Fitting a nanobody to a HicA family toxin

A phenylalanine projecting from a β-strand marks the site considered here on the type II toxin-antitoxin system HicA family toxin from Bacteroidota. The site also takes in other strand residues, one face of a helix and two aromatic loop residues. All structures and binding outcomes described below were computed, and none was tested experimentally.

Target sequence: MKSSELLKRLQRDGWYIAEQQPGSHFLMCHPTKKAPTPTGCISVTFHGSSEVGKGLASKLLKQAGLK

Starting nanobody (VHH) sequence: EVQLVESGGGVVQPGGSLRLSCAASGFFVELFNLYWYRQAAGIERELIASIDVFDNTYYVDSVKGRFTISRDNSENTMYLQMNSLRAEDTGLYYCARPKSSRPGDLGGDNEEYYYWGQGTLVTVSS

Folding the sequences together gives this model.
Amino acid sequence: MKSSELLKRLQRDGWYIAEQQPGSHFLMCHPTKKAPTPTGCISVTFHGSSEVGKGLASKLLKQAGLK
Amino acid sequence: EVQLVESGGGVVQPGGSLRLSCAASGFFVELFNLYWYRQAAGIERELIASIDVFDNTYYVDSVKGRFTISRDNSENTMYLQMNSLRAEDTGLYYCARPKSSRPGDLGGDNEEYYYWGQGTLVTVSS
């Protein structure tokens, strides 16, 4: 799936972009959920129209509680 | 890197129309709340229109019914369609993106942490 599509899927579950970080990272947080990360938020990288690898997409969806 | 570039400003007669564009790079316009601000000479910038990540919109009363905010995800561009322009609409128009894009956050807070374009000048003169 495209990186923008993955971010949009997370937004539909209630994850929002809390900030854009250096190195083209987006920090995504949820008002009531905490990811198993030090911040409780998910760091997602974008590369324009590039696809996200299946392993990385699965990892991020797991962190969001969607898998 | 995040960049916002406004265009479409110009000189127009009262009652006329202009469409402003805000071309974005370094992020996808569909994923962030986006704002239009304007600044008349000697006045602080004021929020005039917003669109959030779920397409909820806000307009200040002075532009409601005359201005329309929209975005085109395929062009990665936000627009402001301005109709029935008045002399008081004269000013420098900026697009802005907040650092955080919480749903329902339609602008007005934490402007220190926005990304801003350079502005495009709109002059409405008789």

Residues are numbered sequentially along each chain, without an antibody scheme. In the starting model, the binder's CDR1 lay against that phenylalanine, Phe26, and target residues including Leu7, Ile17 and Phe46. CDR2 met the target helix at Lys8 and Gln11, and CDR3 followed the target strand from Tyr16 to Gln20.

Round 1 combined S100G/Y115G in CDR3. The binder's Ser100 had hydrogen-bonded to the backbone of target Ile17 and rested on Ala18, while Tyr115 had no persistent target contact. The resulting nanobody was predicted to bind about as tightly as the starting design, which was retained. Gly100 only grazed Ile17 and Ala18, and binder Gly26 lost its backbone hydrogen bond to target Gln20. The contacts did not explain why these losses cost so little.

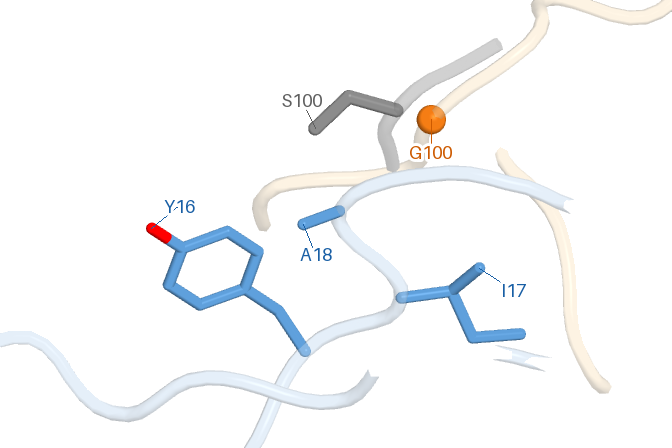
S100G is shown with the old side chain in gray, the new residue in orange and target Tyr16, Ile17 and Ala18 in blue. Only one of the repeated predictions is pictured each time, with dashes for its possible hydrogen bonds; the text follows the consensus of the predictions, so the two can differ.

Round 2 made S101K in CDR3, where serine had formed a backbone-to-backbone hydrogen bond with target Ile17. The edit rendered the binder less sticky in the prediction and was dropped. The variant could not be placed reliably on the target, so it is only a conjecture that the long, charged lysine fitted poorly where the two backbones met.

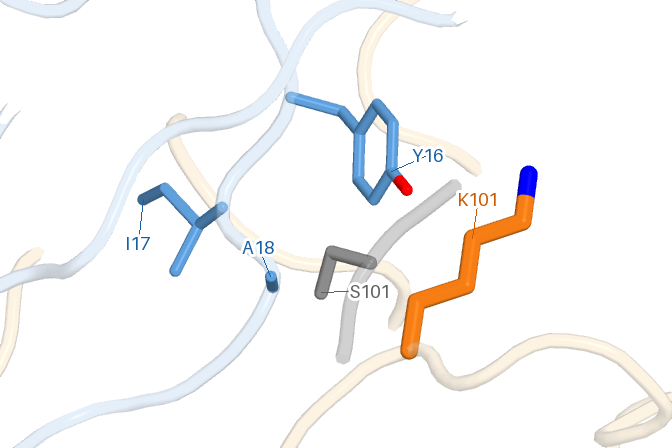
S101K is laid onto the earlier design's pose beside target Tyr16, Ile17 and Ala18.

Round 3 introduced D52T in CDR2, at an aspartate with no lasting contact with the target. Predicted binding was impaired, and aspartate was kept. Threonine made no steady contact either, although binder Ser101 gained a hydrogen bond to the backbone of target Ile17. The contacts left the decline unexplained.

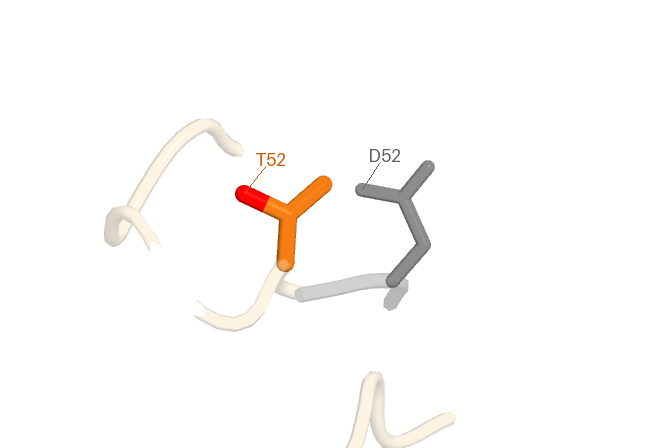
D52T is shown with no target residue near enough to be drawn.

Round 4 tested S101N, again at the serine whose backbone paired with target Ile17. The result was a tighter predicted binder, which became the best design so far. Asn101 preserved the backbone bond, while in CDR1 Leu31 gained contact with target Phe26 and Phe28 lost contact with target Gly48. A compact, neutral amide may have suited the strand edge and let the binder settle a little differently.

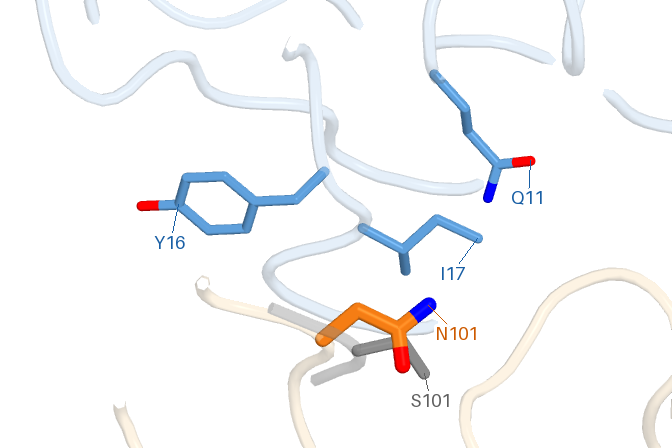
S101N is shown with target Gln11, Tyr16 and Ile17.

Round 5 made R102Y in CDR3, replacing an arginine that lay against target Tyr16. This left the modelled binder no more or less sticky, and arginine stayed. The new tyrosine also lay against Tyr16, suggesting that a ring and an arginine offered comparable packing surfaces and that the positive charge was dispensable.

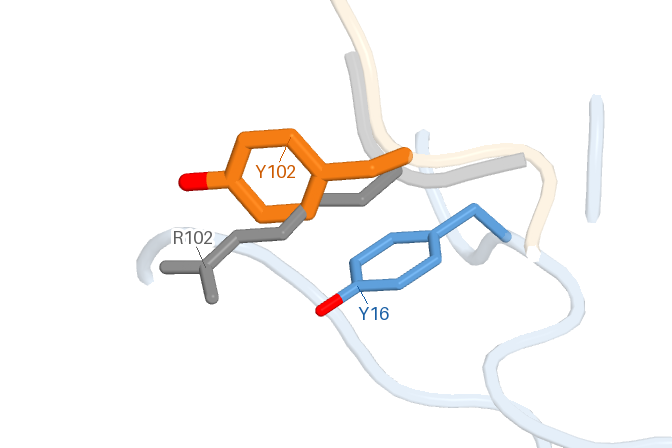
R102Y is shown with target Tyr16.

Round 6 applied N101Y to the binder asparagine that paired through its backbone with target Ile17. Computed binding was severely impaired, and the edit was discarded. Tyr101 lacked the backbone bond and only brushed target Tyr16 and Ile17. Together with the lysine result, this suggested that the pairing accommodated small polar side chains, such as serine and asparagine, more readily than large ones.

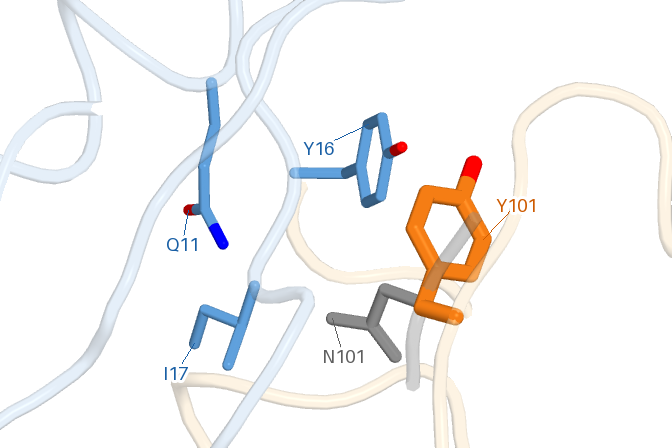
N101Y is shown with target Gln11, Tyr16 and Ile17.

Round 7 evaluated R97Q at the base of CDR3, where arginine hydrogen-bonded to target Gln20. The variant was a looser predicted binder than the best design so far and was set aside. Gln97 held no steady contact with the target. Glutamine can also donate hydrogen bonds, but it probably lacked the reach to do so here.

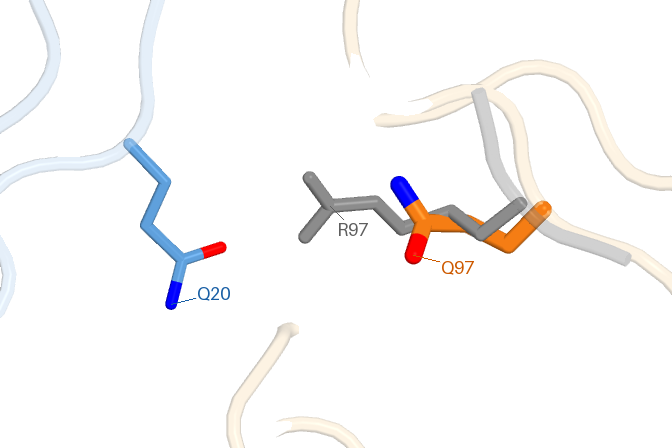
R97Q is shown with target Gln20.

Round 8 made F28P in CDR1, where phenylalanine rested on target Phe46. The edit made the binder stickier in the model and was carried forward with S101N. Pro28 touched both Phe26 and Phe46 of the target. Proline rings often pack well against aromatic faces, and the restricted backbone may also have steadied the loop.

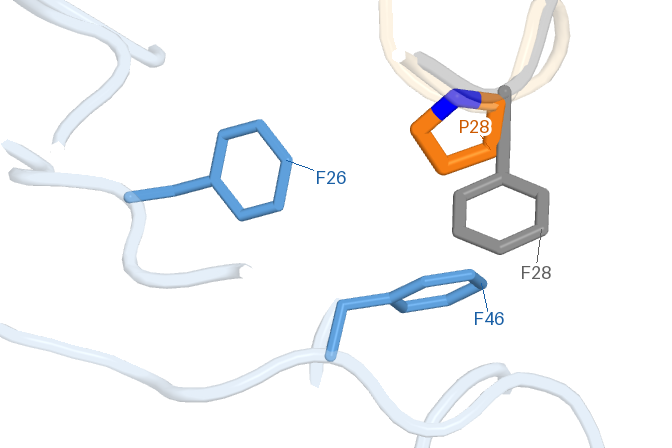
F28P is shown with target Phe26 and Phe46.

Round 9 introduced D109T at a CDR3 aspartate that had no stable partner on the target. Expected binding was essentially unchanged, and the edit was not adopted. Threonine found no partner either, consistent with a position whose charge mattered little to the interface.

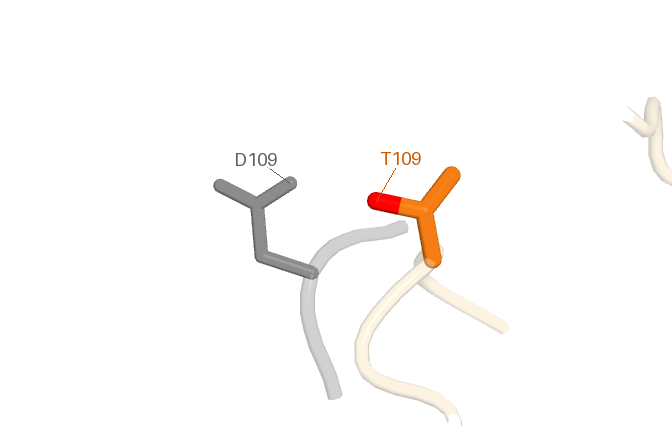
D109T is shown without target residues, none being close enough to draw.

Round 10 tested F27L in CDR1, at a phenylalanine that only skimmed target Gln20. The nanobody was predicted to bind far more loosely than the best design so far, so phenylalanine remained. Leucine skimmed Gln20 in the same way, and direct contacts therefore did not account for the loss. Phe27 may instead have supported the shape of CDR1.

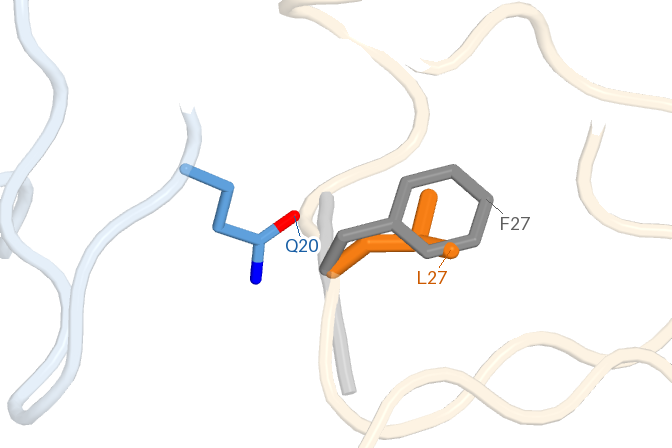
F27L is shown with target Gln20.

Round 11 made F27N, placing a polar residue at the same binder position on the margin of target Gln20. This lowered predicted stickiness and was not kept. Asn27 had no persistent target contact. Because the setback was smaller than with leucine, hydrophobicity alone seemed a poor guide to this position.

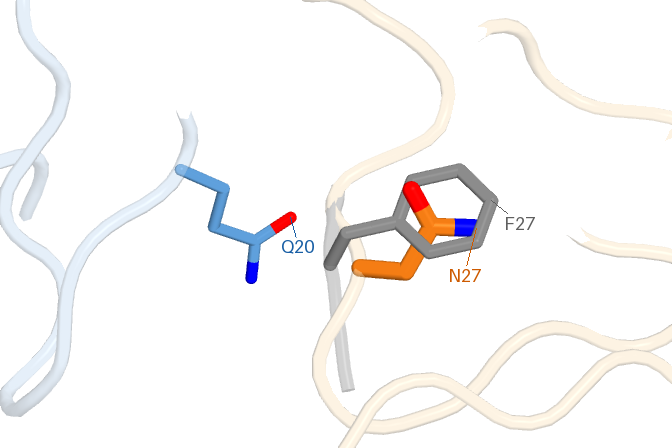
F27N is shown with target Gln20.

Round 12 combined S100E/R102H in CDR3. Ser100 had hydrogen-bonded to the backbone of target Ile17 and touched Ala18, while Arg102 had lain against target Tyr16. Predicted binding improved, and both edits joined the best design so far. Glu100 gave up the hydrogen bond but stayed on Ala18, and His102 stayed on Tyr16. The gains appeared at neighbouring binder residues, as Asn101 settled against target Ile17 and Pro103 against target Gln11 and Trp15. The loop seemed to have seated more closely, though neither edit could be credited separately.

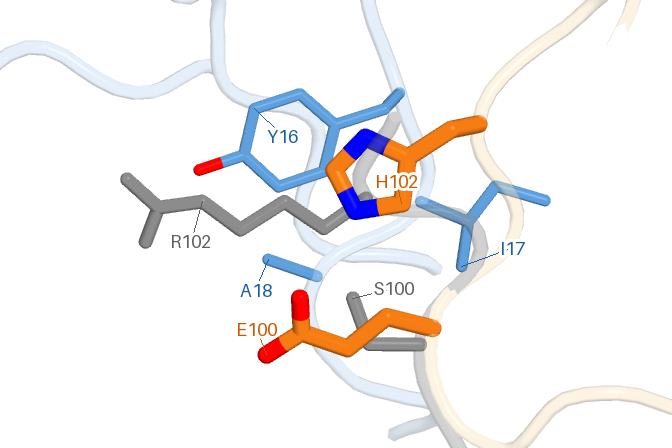
S100E/R102H is shown with target Tyr16, Ile17 and Ala18.

Round 13 applied F27M/R97Y around target Gln20, which binder Phe27 had grazed and binder Arg97 had held by a hydrogen bond. The variant was computed to bind about as tightly as the best design so far and was not taken up. Both new residues made only glancing contact with Gln20. Given the earlier losses at both positions, the contacts did not explain this tolerance, but it suggested that neither original residue was strictly required.

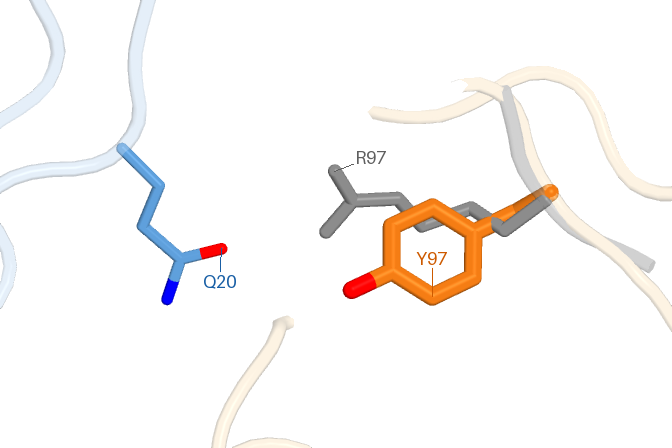
R97Y is shown with target Gln20.

Round 14 made F32Y/E100G. Phe32 in CDR1 had nestled against target Ile17 and Phe26, and Glu100 in CDR3 against target Ala18. The pair rendered the modelled binder less sticky and was rejected. Tyr32 kept both contacts, whereas Gly100 scarcely reached Ile17 and Ala18. Binder His102 gained contact with Ala18, but the packing that Asn101 and Pro103 had acquired in round 12 disappeared. Glycine may have loosened CDR3, or the added hydroxyl may have suited its nonpolar surroundings poorly. The two effects could not be separated, and glycine had been tolerated in the different background of round 1.

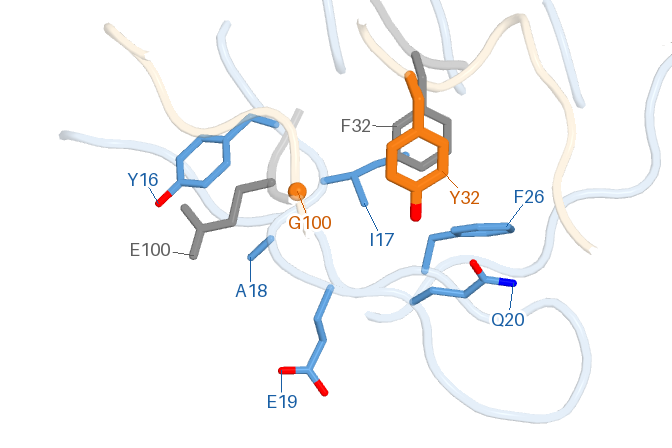
F32Y/E100G is shown with target Tyr16, Ile17, Ala18, Glu19, Gln20 and Phe26.

Round 15 introduced F54Q/P103E. Phe54 in CDR2 had covered target Gln11 and Arg12, and Pro103 in CDR3 had touched target Gln11, Trp15 and Tyr16. Predicted binding was greatly impaired, and neither edit was retained. No dependable arrangement of the complex emerged. Exchanging two nonpolar rings for flexible polar side chains plausibly removed the packing around Gln11, although the share of each edit was unknown.

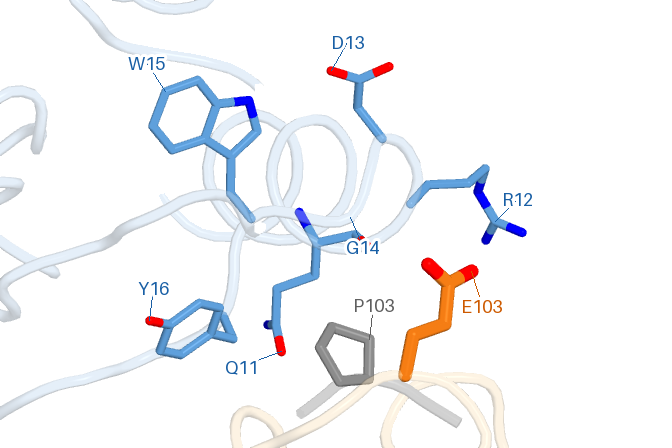
P103E is laid onto the earlier design's pose beside target Gln11, Arg12, Asp13, Gly14, Trp15 and Tyr16.

Round 16 evaluated L31I in CDR1, where leucine sat among target Leu7, Phe26 and Phe46. The outcome was a binder of about equal predicted tightness, and leucine was kept. Ile31 maintained those contacts, reached target Ile17 and formed a backbone hydrogen bond to target Gln11, while binder Val53 lost its backbone bond to target Lys8. The hydrophobic patch appeared to accept either isomer, with gains and losses perhaps cancelling.

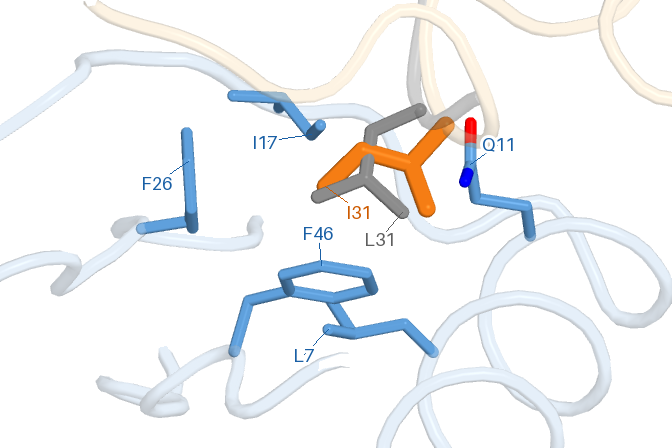
L31I is shown with target Leu7, Gln11, Ile17, Phe26 and Phe46.

Round 17 made F32W, enlarging the CDR1 ring that rested on target Ile17 and Phe26. The edit left the binder less sticky by computation and was dropped. Tryptophan touched the same residues, so no lost contact explained the result. Along with the tyrosine variant, it suggested that this spot suited a plain phenyl ring better than a larger one bearing a polar group.

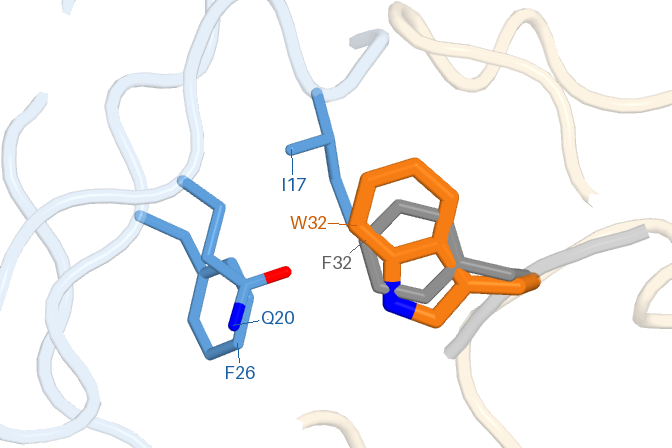
F32W is shown with target Ile17, Gln20 and Phe26.

The best design overall was that of round 12, carrying F28P/S100E/S101N/R102H. It was predicted to bind far better than the starting nanobody, and its interface was modelled with confidence.

Final sequence: EVQLVESGGGVVQPGGSLRLSCAASGFPVELFNLYWYRQAAGIERELIASIDVFDNTYYVDSVKGRFTISRDNSENTMYLQMNSLRAEDTGLYYCARPKENHPGDLGGDNEEYYYWGQGTLVTVSS

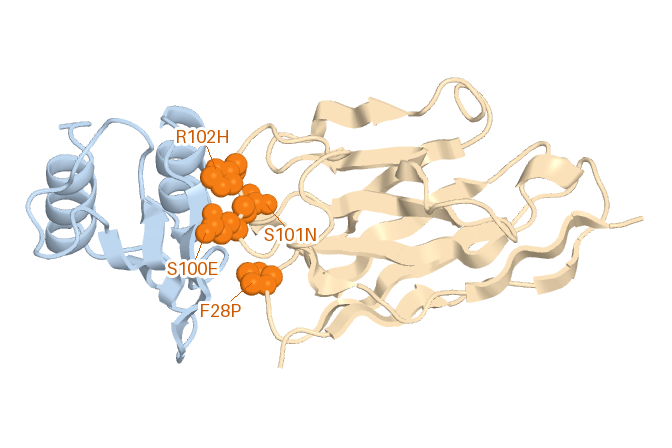
The final complex is shown with the target in pale blue, the binder in pale orange and the side chains that differ from the start as orange spheres.

Taken together, the predictions favored a binder that covered the target's hydrophobic patch of Leu7, Ile17, Phe26 and Phe46 with nonpolar CDR1 side chains of suitable size: proline at 28, leucine or isoleucine at 31 and phenylalanine at 32. Along the target strand they favored a small polar residue at binder position 101, best of all asparagine, which in the final model paired with the backbone of target Ile17 and hydrogen-bonded to target Gln11. Beside it, binder Glu100 and His102 were favored as a pair, with position 102 offering a flat surface to target Tyr16. Binder Phe54 and Pro103 supplied nonpolar rings around target Gln11, and binder Arg97 supplied a long hydrogen-bond donor for target Gln20.

The predictions argued against lysine or tyrosine at binder position 101, tryptophan at 32, glutamine at 97 and the joint replacement of Phe54 and Pro103 with polar residues. They also favored caution at binder Phe27 and Asp52, where single edits weakened modelled binding even though these residues made little or no contact with the target.